# Fitting a minibinder to a cyclase family protein

How does a small protein grip a surface that is already comfortable in water? This site, on a cyclase family protein from Nocardiopsaceae, mixes aspartates with prolines, a tryptophan and an arginine. Any polar group that a binder covers must give up water, and that cost has to be repaid.

The target sequence is: MRLRRVVDLSRSIGPDTQPYPGDAAPRISTATTAADSGFNAVRVELGSHSGTHADAPYHFLDDGARLDELPLELFTGPAVVIDVTGRDDRSPIGRVDLAPWEDQLVSGTVVLLHTGWSAYYRTERYFDHPYLAGDAARFLVECGVRTVGVDCLSPDETPHGQHPGGEWPAHRAILGAGGTIIENLCHLEYIDFPRPWFSAFPIRLASDDGAPVRAVAMSWRD

The starting minibinder, 64 residues long, is: DDVTVKVLPVKDFPINGNPKRRMRRITITITTRKNGYIYIKRIYIYINEKGIYISKRYYRERER

The predicted pose of the binder on its target:
């Protein structure tokens, strides 16, 4: 088996990163340059949930697993891309929307919700993404799914403007089951090959509630 | 009551990249203008070898 394609599903992290409301944007500053020291280096300041990143159960639960306590197998596996594109702002993704893919929702599968909202990155509309309703999130967990990725800011409603959000039922269901959530994915439309393999290993931060990942989808040759 | 129906072009795609498993998606928008409001019903129909799956959403806006 040989690697044929690698699709980058990740956002660049830097001053142009669109953070969750209330979070500080990442900072990148020069530490040294080739002219000054013979090599280039930067200093990076960022929140643990910056850009394309993974959530740990600890993010929501004081007694939940930290990111480095999760099995690495959660961050890699066969992908199922669920088409929920063309939806209206803040539209719920319910259990009925998952039904067309039901026979593929099994343990070890990475579910990727393709909302198409990555197109609105760094605009106000990015906050008005579709969201995973609580019944749909619980259904995924009942099927054995423990890894859910979204090409938007969050699988739950994001509070912004006059929208107060909710109580984060998707985070509670998935993280409460010991799973992980990958947020701020992009380019899910480029996963147009059979048997895509998803990988998004987080950087290993001490005591981590979440961390940036380099998320990819891979195509394999026979 | 003024009612319009818009049907988007059918989106046909391989399920998870598998050329042997096809999904068709049909999006229907029904717009009704009544009493100074615009009522929107969106219907998403997914069709594959296992069946037909229907999801519906309802919205209301004040007409300007």
């Amino acid at each position: 088996m040989r690697l044929r394609r690698v699709v980058d599903l990740s956002r660049s992290i830097g001053p142009d990163t669109q953070p969750y409301p209330g979070d500080a944007a990442p900072r990148i500053s020069t530490a040294t340059t080739a002219a000054d020291s013979g090599f280039n280096a930067v200093r990076v300041e960022l929140g643990s949930h910056s850009g394309t990143h993974a959530d740990a159960p600890y993010h929501f639960l004081d007694d939940g697993a930290r990111l480095d306590e999760l099995p690495l197998e959660l961050f890699t596996g066969p992908a199922v891309v669920i088409d929920v594109t063309g939806r209206d702002d803040r539209s719920p993704i319910g259990r009925v929307d998952l039904a067309p893919w039901e026979d593929q929702l099994v343990s070890g599968t990475v579910v990727l919700l393709h909302t198409g909202w990555s197109a609105y990155y760094r605009t106000e509309r990015y906050f008005d993404h579709p969201y995973l309703a609580g019944d749909a999130a619980r259904f995924l967990v009942e099927c054995g799914v423990r890894t859910v990725g979204v090409d938007c800011l969050s699988p739950d409603e994001t509070p912004h403007g006059q929208h107060p959000g909710g109580e984060w039922p998707a985070h509670r269901a998935i993280l409460g089951a010991g799973g992980t959530i990958i947020e701020n994915l992009c380019h899910l439309e480029y996963i147009d090959f059979p048997r895509p393999w998803f990988s998004a290993f987080p950087i290993r931060l001490a005591s981590d509630d979440g961390a940036p990942v380099r998320a990819v989808a891979m195509s394999w040759r026979d | 009551d003024d009612v319009t129906v818009k049907v988007l072009p059918v989106k046909d795609f391989p399920i998870n990249g598998n050329p042997k498993r096809r999904m068709r998606r049909i999006t229907i928008t029904i717009t009704t203008r009544k009493n100074g409001y615009i009522y929107i019903k969106r219907i998403y129909i997914y069709i594959n070898e296992k069946g037909i799956y229907i999801s519906k959403r309802y919205y209301r806006e004040r007409e300007r």

All structures here are computed, and every change in binding is a prediction rather than a measurement. Each mutant carries substitutions in the binder and is compared with the running best from which it is made.

## The binder's loop after strand 2

What does Asn18→Gln do in this loop? The mutant is predicted to bind far more weakly. Asn18 only grazes target Pro194, yet with glutamine no reliable bound arrangement emerges. So faint a contact does not explain the loss.

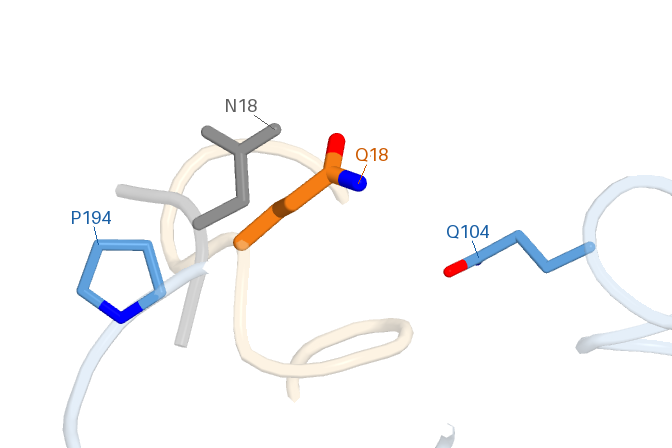
Asn18→Gln near target Gln104 and Pro194, with the old side chain gray, the new one orange and target residues blue. These views use one predicted model apiece and draw its polar contacts as dashes; a bond that most other predictions lack is treated as absent in the text.

How does nearby Asn16→Glu fare? It is predicted to impair binding severely. Asn16 hydrogen-bonds to the backbone of target Ala79 and Val81, while the mutant cannot be placed with confidence. An amide can donate hydrogen bonds and a charged carboxylate cannot, which may be part of the trouble.

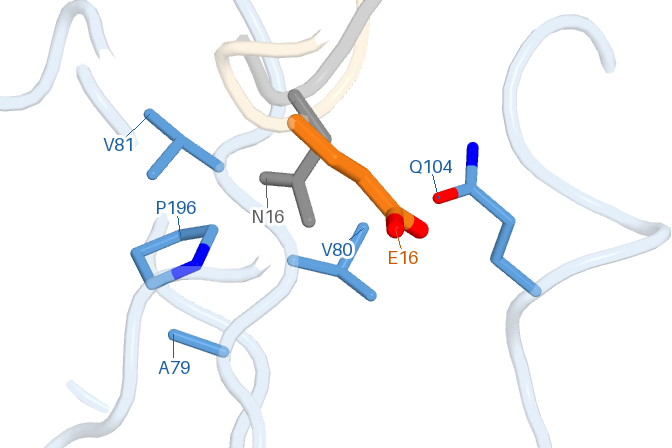
Asn16→Glu, laid onto the earlier pose, near target Ala79, Val81 and Gln104.

## The face of the sheet

What follows from Tyr53→Asp on strand 5? The modelled interface deteriorates sharply. Tyr53 rests against target Ala99 and Pro100, and the mutant has no dependable pose. A short, charged side chain is probably a poor cover for this nonpolar patch.

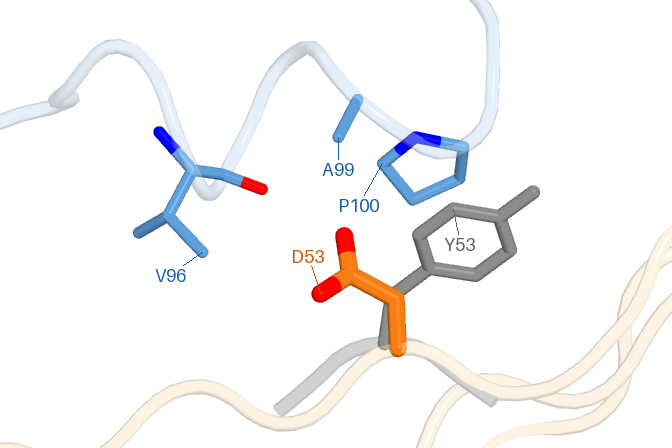
Tyr53→Asp, overlaid on the earlier pose, beside target Val96, Ala99 and Pro100.

And Arg42→Gln, on strand 4? Predicted binding is much weaker. Arg42 lies against target Asp88 and forms a salt bridge with it; with glutamine, the binder's placement becomes uncertain. Glutamine is polar but shorter and neutral, suggesting that charge or reach matters here.

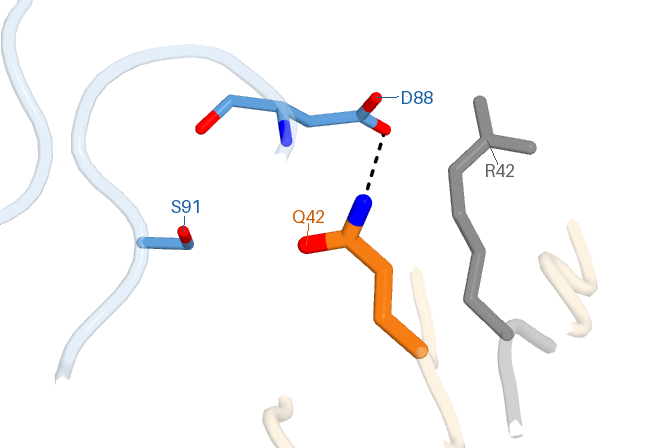
Arg42→Gln beside target Asp88 and Ser91.

What happens with Phe13→Leu + Tyr44→Leu, on strands 2 and 4? The pair is predicted to impair binding greatly. Phe13 sits against target Asp83 and Trp101, and Tyr44 against target Arg87, but the leucines yield no convincing complex. Flat rings may fit these surfaces better than branched chains, though neither substitution can be blamed alone.

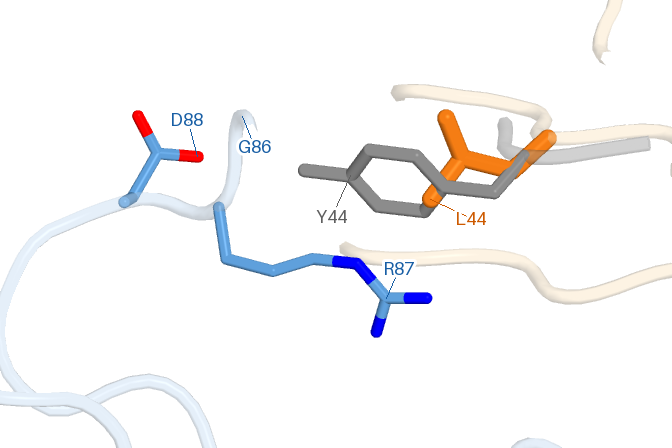
Tyr44→Leu, placed on the earlier pose, with target Gly86, Arg87 and Asp88.

Where does Tyr44→Gln + Tyr53→His lead? This mutant is also predicted to bind far more weakly, with no settled pose. The tyrosines cover target Arg87, Ala99 and Pro100, and smaller, more polar replacements plausibly cover them less well. Their separate effects are unknown, and the starting design remains the running best.

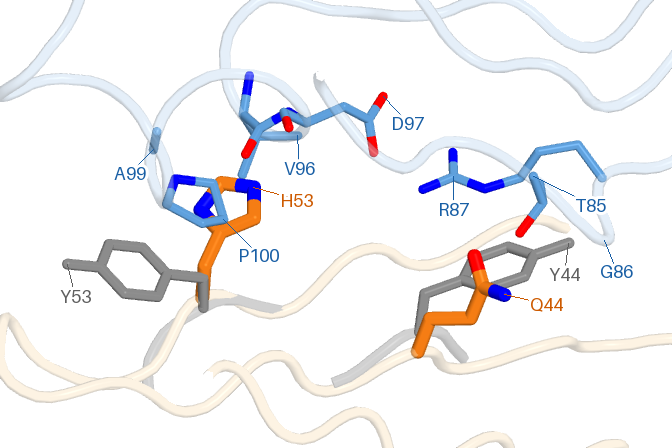
Tyr44→Gln + Tyr53→His, laid onto the earlier pose, near target Arg87, Ala99 and Pro100.

## Around the target's aspartates

What does Arg57→Lys do on strand 5? It is predicted to improve binding, and the mutant becomes the running best. Lysine keeps the salt bridge to target Asp97 and the hydrogen bond to the backbone of target Pro92, though it no longer packs against that proline. Binder Tyr46 also gains a hydrogen bond to target Asp83. The positive charge still sits near target Arg87, so the benefit may come from a small adjustment in fit.

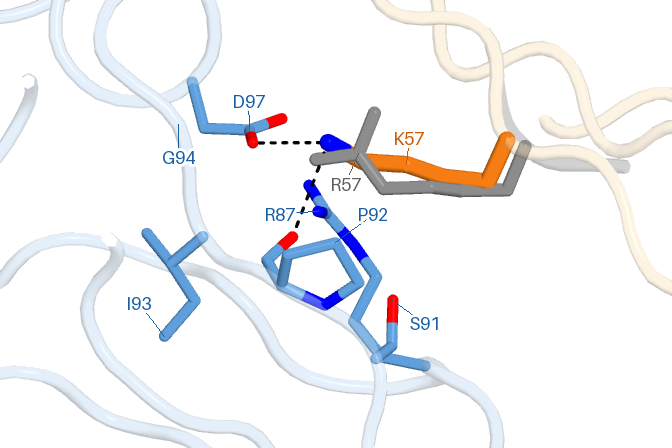
Arg57→Lys among target Arg87, Pro92 and Asp97.

How about Arg25→Lys, on strand 3? The modelled interface improves, and Lys25 is carried forward with Lys57. Like arginine, it forms a salt bridge with target Asp83 and hydrogen-bonds to the backbone and side chain of target Thr85, but it also nestles against Asp83. That closer fit may outweigh the costs elsewhere: binder Lys11 loses its hydrogen bond to Thr85, and binder Glu49 now lies near the like-charged target Asp103.

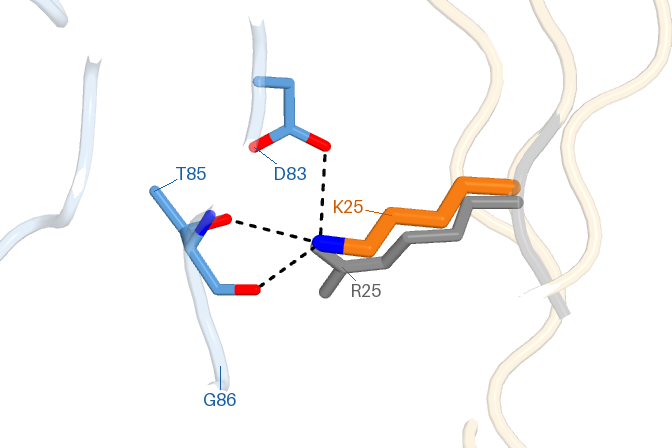
Arg25→Lys with target Asp83, Thr85 and Gly86.

What comes of Arg21→Lys + Lys50→Leu, both in loops? Binding is predicted to weaken drastically. In the running best, Arg21 forms a salt bridge with target Asp103 and Lys50 leans on the same residue; the mutant finds no reliable position. Less positive charge or shorter reach near this aspartate could be responsible, but the pair does not separate them.

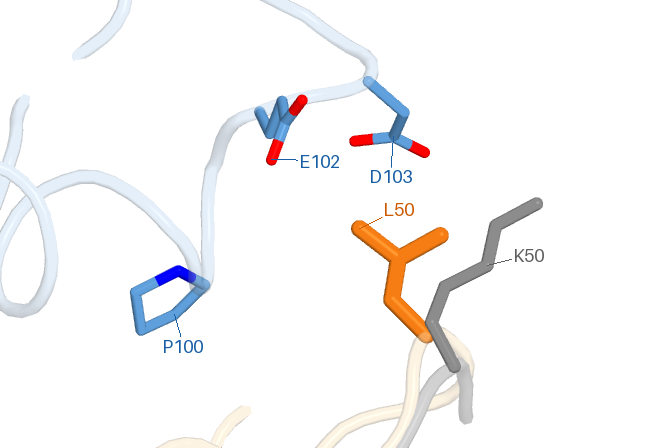
Lys50→Leu, overlaid on the earlier pose, near target Pro100, Glu102 and Asp103.

What is the effect of Tyr59→Gly on strand 5? Predicted binding is essentially unchanged, and the running best keeps its tyrosine. Tyr59 hydrogen-bonds to target Asp88 and Ser91 and lies against Asp88, whereas glycine makes no lasting contact. Perhaps the tyrosine's interactions only just repay the water they displace.

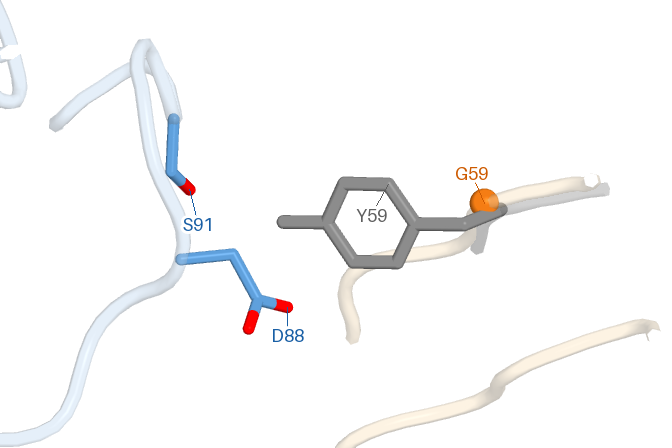
Tyr59→Gly beside target Asp88 and Ser91.

Back on strand 3, how does Lys25→Met fare? The modelled interface deteriorates badly, leaving no trustworthy pose. Methionine is about as long as lysine, but cannot supply its salt bridge to target Asp83 or donate its hydrogen bonds to target Thr85. Since arginine and lysine both make those contacts, a positive, hydrogen-bonding tip seems to be the requirement.

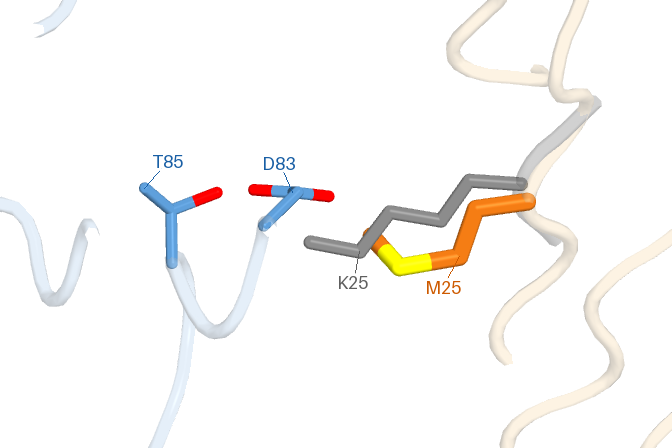
Lys25→Met, placed on the earlier pose, with target Asp83 and Thr85.

What does Phe13→Tyr + Tyr59→Arg bring? The mutant is predicted to bind more tightly and becomes the running best. Tyr13 stays against target Asp83 and adds a hydrogen bond to it, while losing the packing on target Trp101. Arg59 stays against target Asp88, trading the hydrogen bonds to that residue and target Ser91 for a salt bridge with Asp88. Both offer sensible partners for a carboxylate, and either or both could account for the gain.

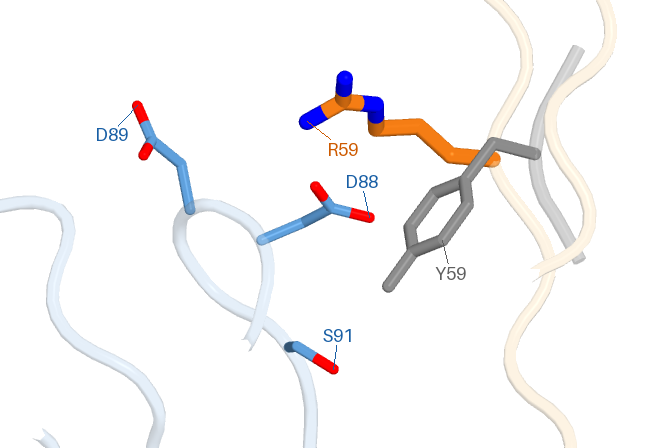
Tyr59→Arg near target Asp88, Asp89 and Ser91.

## Along the target's strand from Ala79 to Asp83

What happens with Asn16→Gln + Lys57→Leu, in the loop and on strand 5? Together they are predicted to impair binding heavily. In the running best, Asn16 hydrogen-bonds to target Gln104 and the backbone of target Val81; the longer glutamine bonds to the backbone of target Ala79 instead. Leu57 touches target Pro92 but gives up the hydrogen bond to it and the salt bridge to target Asp97. Binder Met23 also loses its contact with target Pro100. The missing salt bridge is a plausible cause, though it is not isolated.

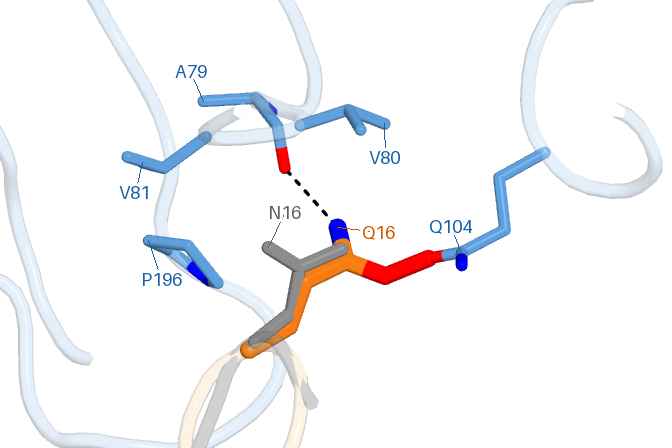
Asn16→Gln near target Ala79, Val81 and Gln104.

And Asn16→Trp by itself? This mutant is predicted to bind more weakly. Tryptophan spreads over target Val81, Ile191, Asp192, Phe193 and Pro196, but the asparagine's hydrogen bonds are gone. Broader contact apparently does not compensate for a small, well-placed amide.

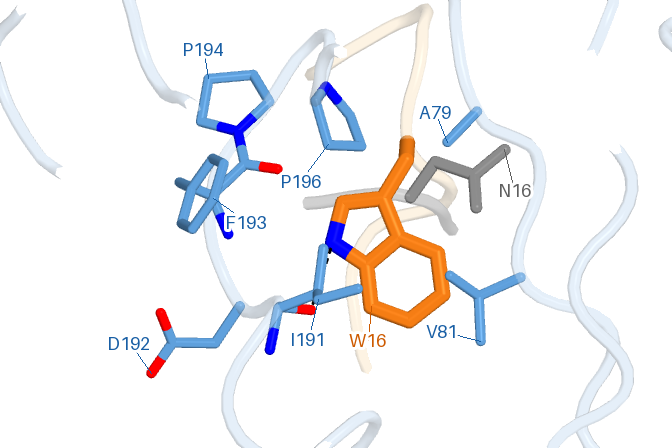
Asn16→Trp with target Val81, Ile191, Asp192, Phe193 and Pro196.

What does Tyr46→Arg do on strand 4? The modelled interface deteriorates greatly. Tyr46 lies against target Pro100 and Trp101 while hydrogen-bonding to target Arg87 and the backbone of target Asp83. Arginine retains only the proline contact and brings its charge close to Arg87. Binder Lys25 and Tyr44 also lose hydrogen bonds to the backbone of target Thr85 and Gly86, respectively. Repulsion and the missing ring probably both contribute.

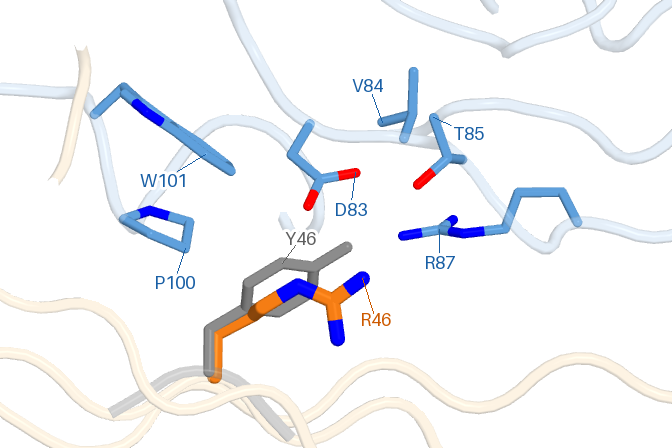
Tyr46→Arg among target Asp83, Arg87, Pro100 and Trp101.

How does Lys11→Glu + Lys25→Gly, on strands 2 and 3, turn out? It is predicted to bind far more weakly. Both lysines form salt bridges with target Asp83, and Lys25 also holds target Thr85; without them, no credible complex emerges. Glutamate would be expected to repel the aspartate and glycine to leave a gap, but their shares of the loss are unresolved.

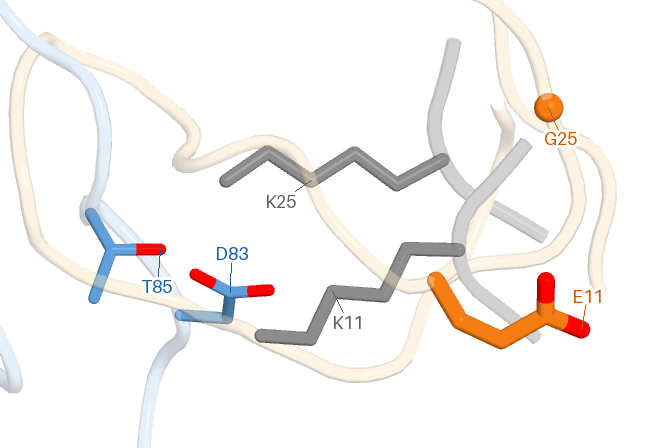
Lys11→Glu + Lys25→Gly, laid onto the earlier pose, beside target Asp83 and Thr85.

## The whole interface

The best design overall carries Phe13→Tyr + Arg25→Lys + Arg57→Lys + Tyr59→Arg. It is predicted to bind far more tightly than the start, and its interface is modelled with confidence.

Its sequence is: DDVTVKVLPVKDYPINGNPKRRMRKITITITTRKNGYIYIKRIYIYINEKGIYISKKYRRERER

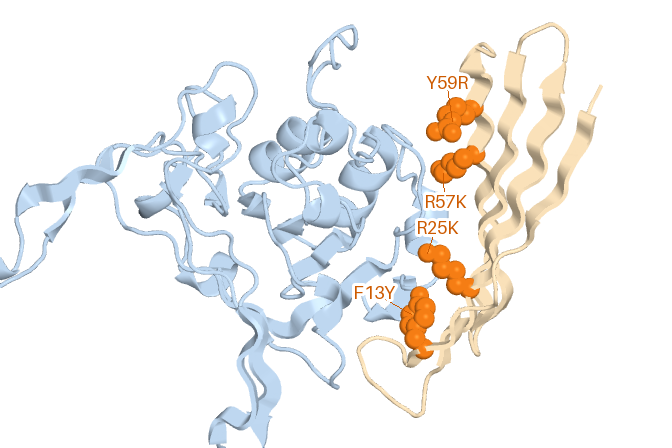
The final complex, with the target pale blue, the binder pale orange and side chains that differ from the start as orange spheres.

What, then, does this target want? The predictions favor positive side chains placed against its aspartates: binder Lys11 and Lys25 at target Asp83, Arg42 at target Asp88, Lys57 at target Asp97, and Arg21 and Lys50 at target Asp103. Lysine is preferred to arginine at binder positions 25 and 57, while the evidence for 11, 21 and 50 comes only from paired substitutions. Tyr13 and Arg59 are favored as a pair, although position 59 also tolerates glycine.

Between the charges, the predictions favor tyrosines at binder positions 46 and 53, over the target's patch of Ala99, Pro100 and Trp101, and probably at 44, against target Arg87. In the binder's loop they favor asparagine at 16, where it hydrogen-bonds to the target's backbone, and at 18, for reasons the contacts leave unclear.

They argue against removing the charge at binder position 25 or 42, putting an acid at 16 or 53, exchanging the amide at 16 for bulk, and placing arginine at 46. Even on this acidic surface, a positive charge appears useful only where it meets a suitable partner.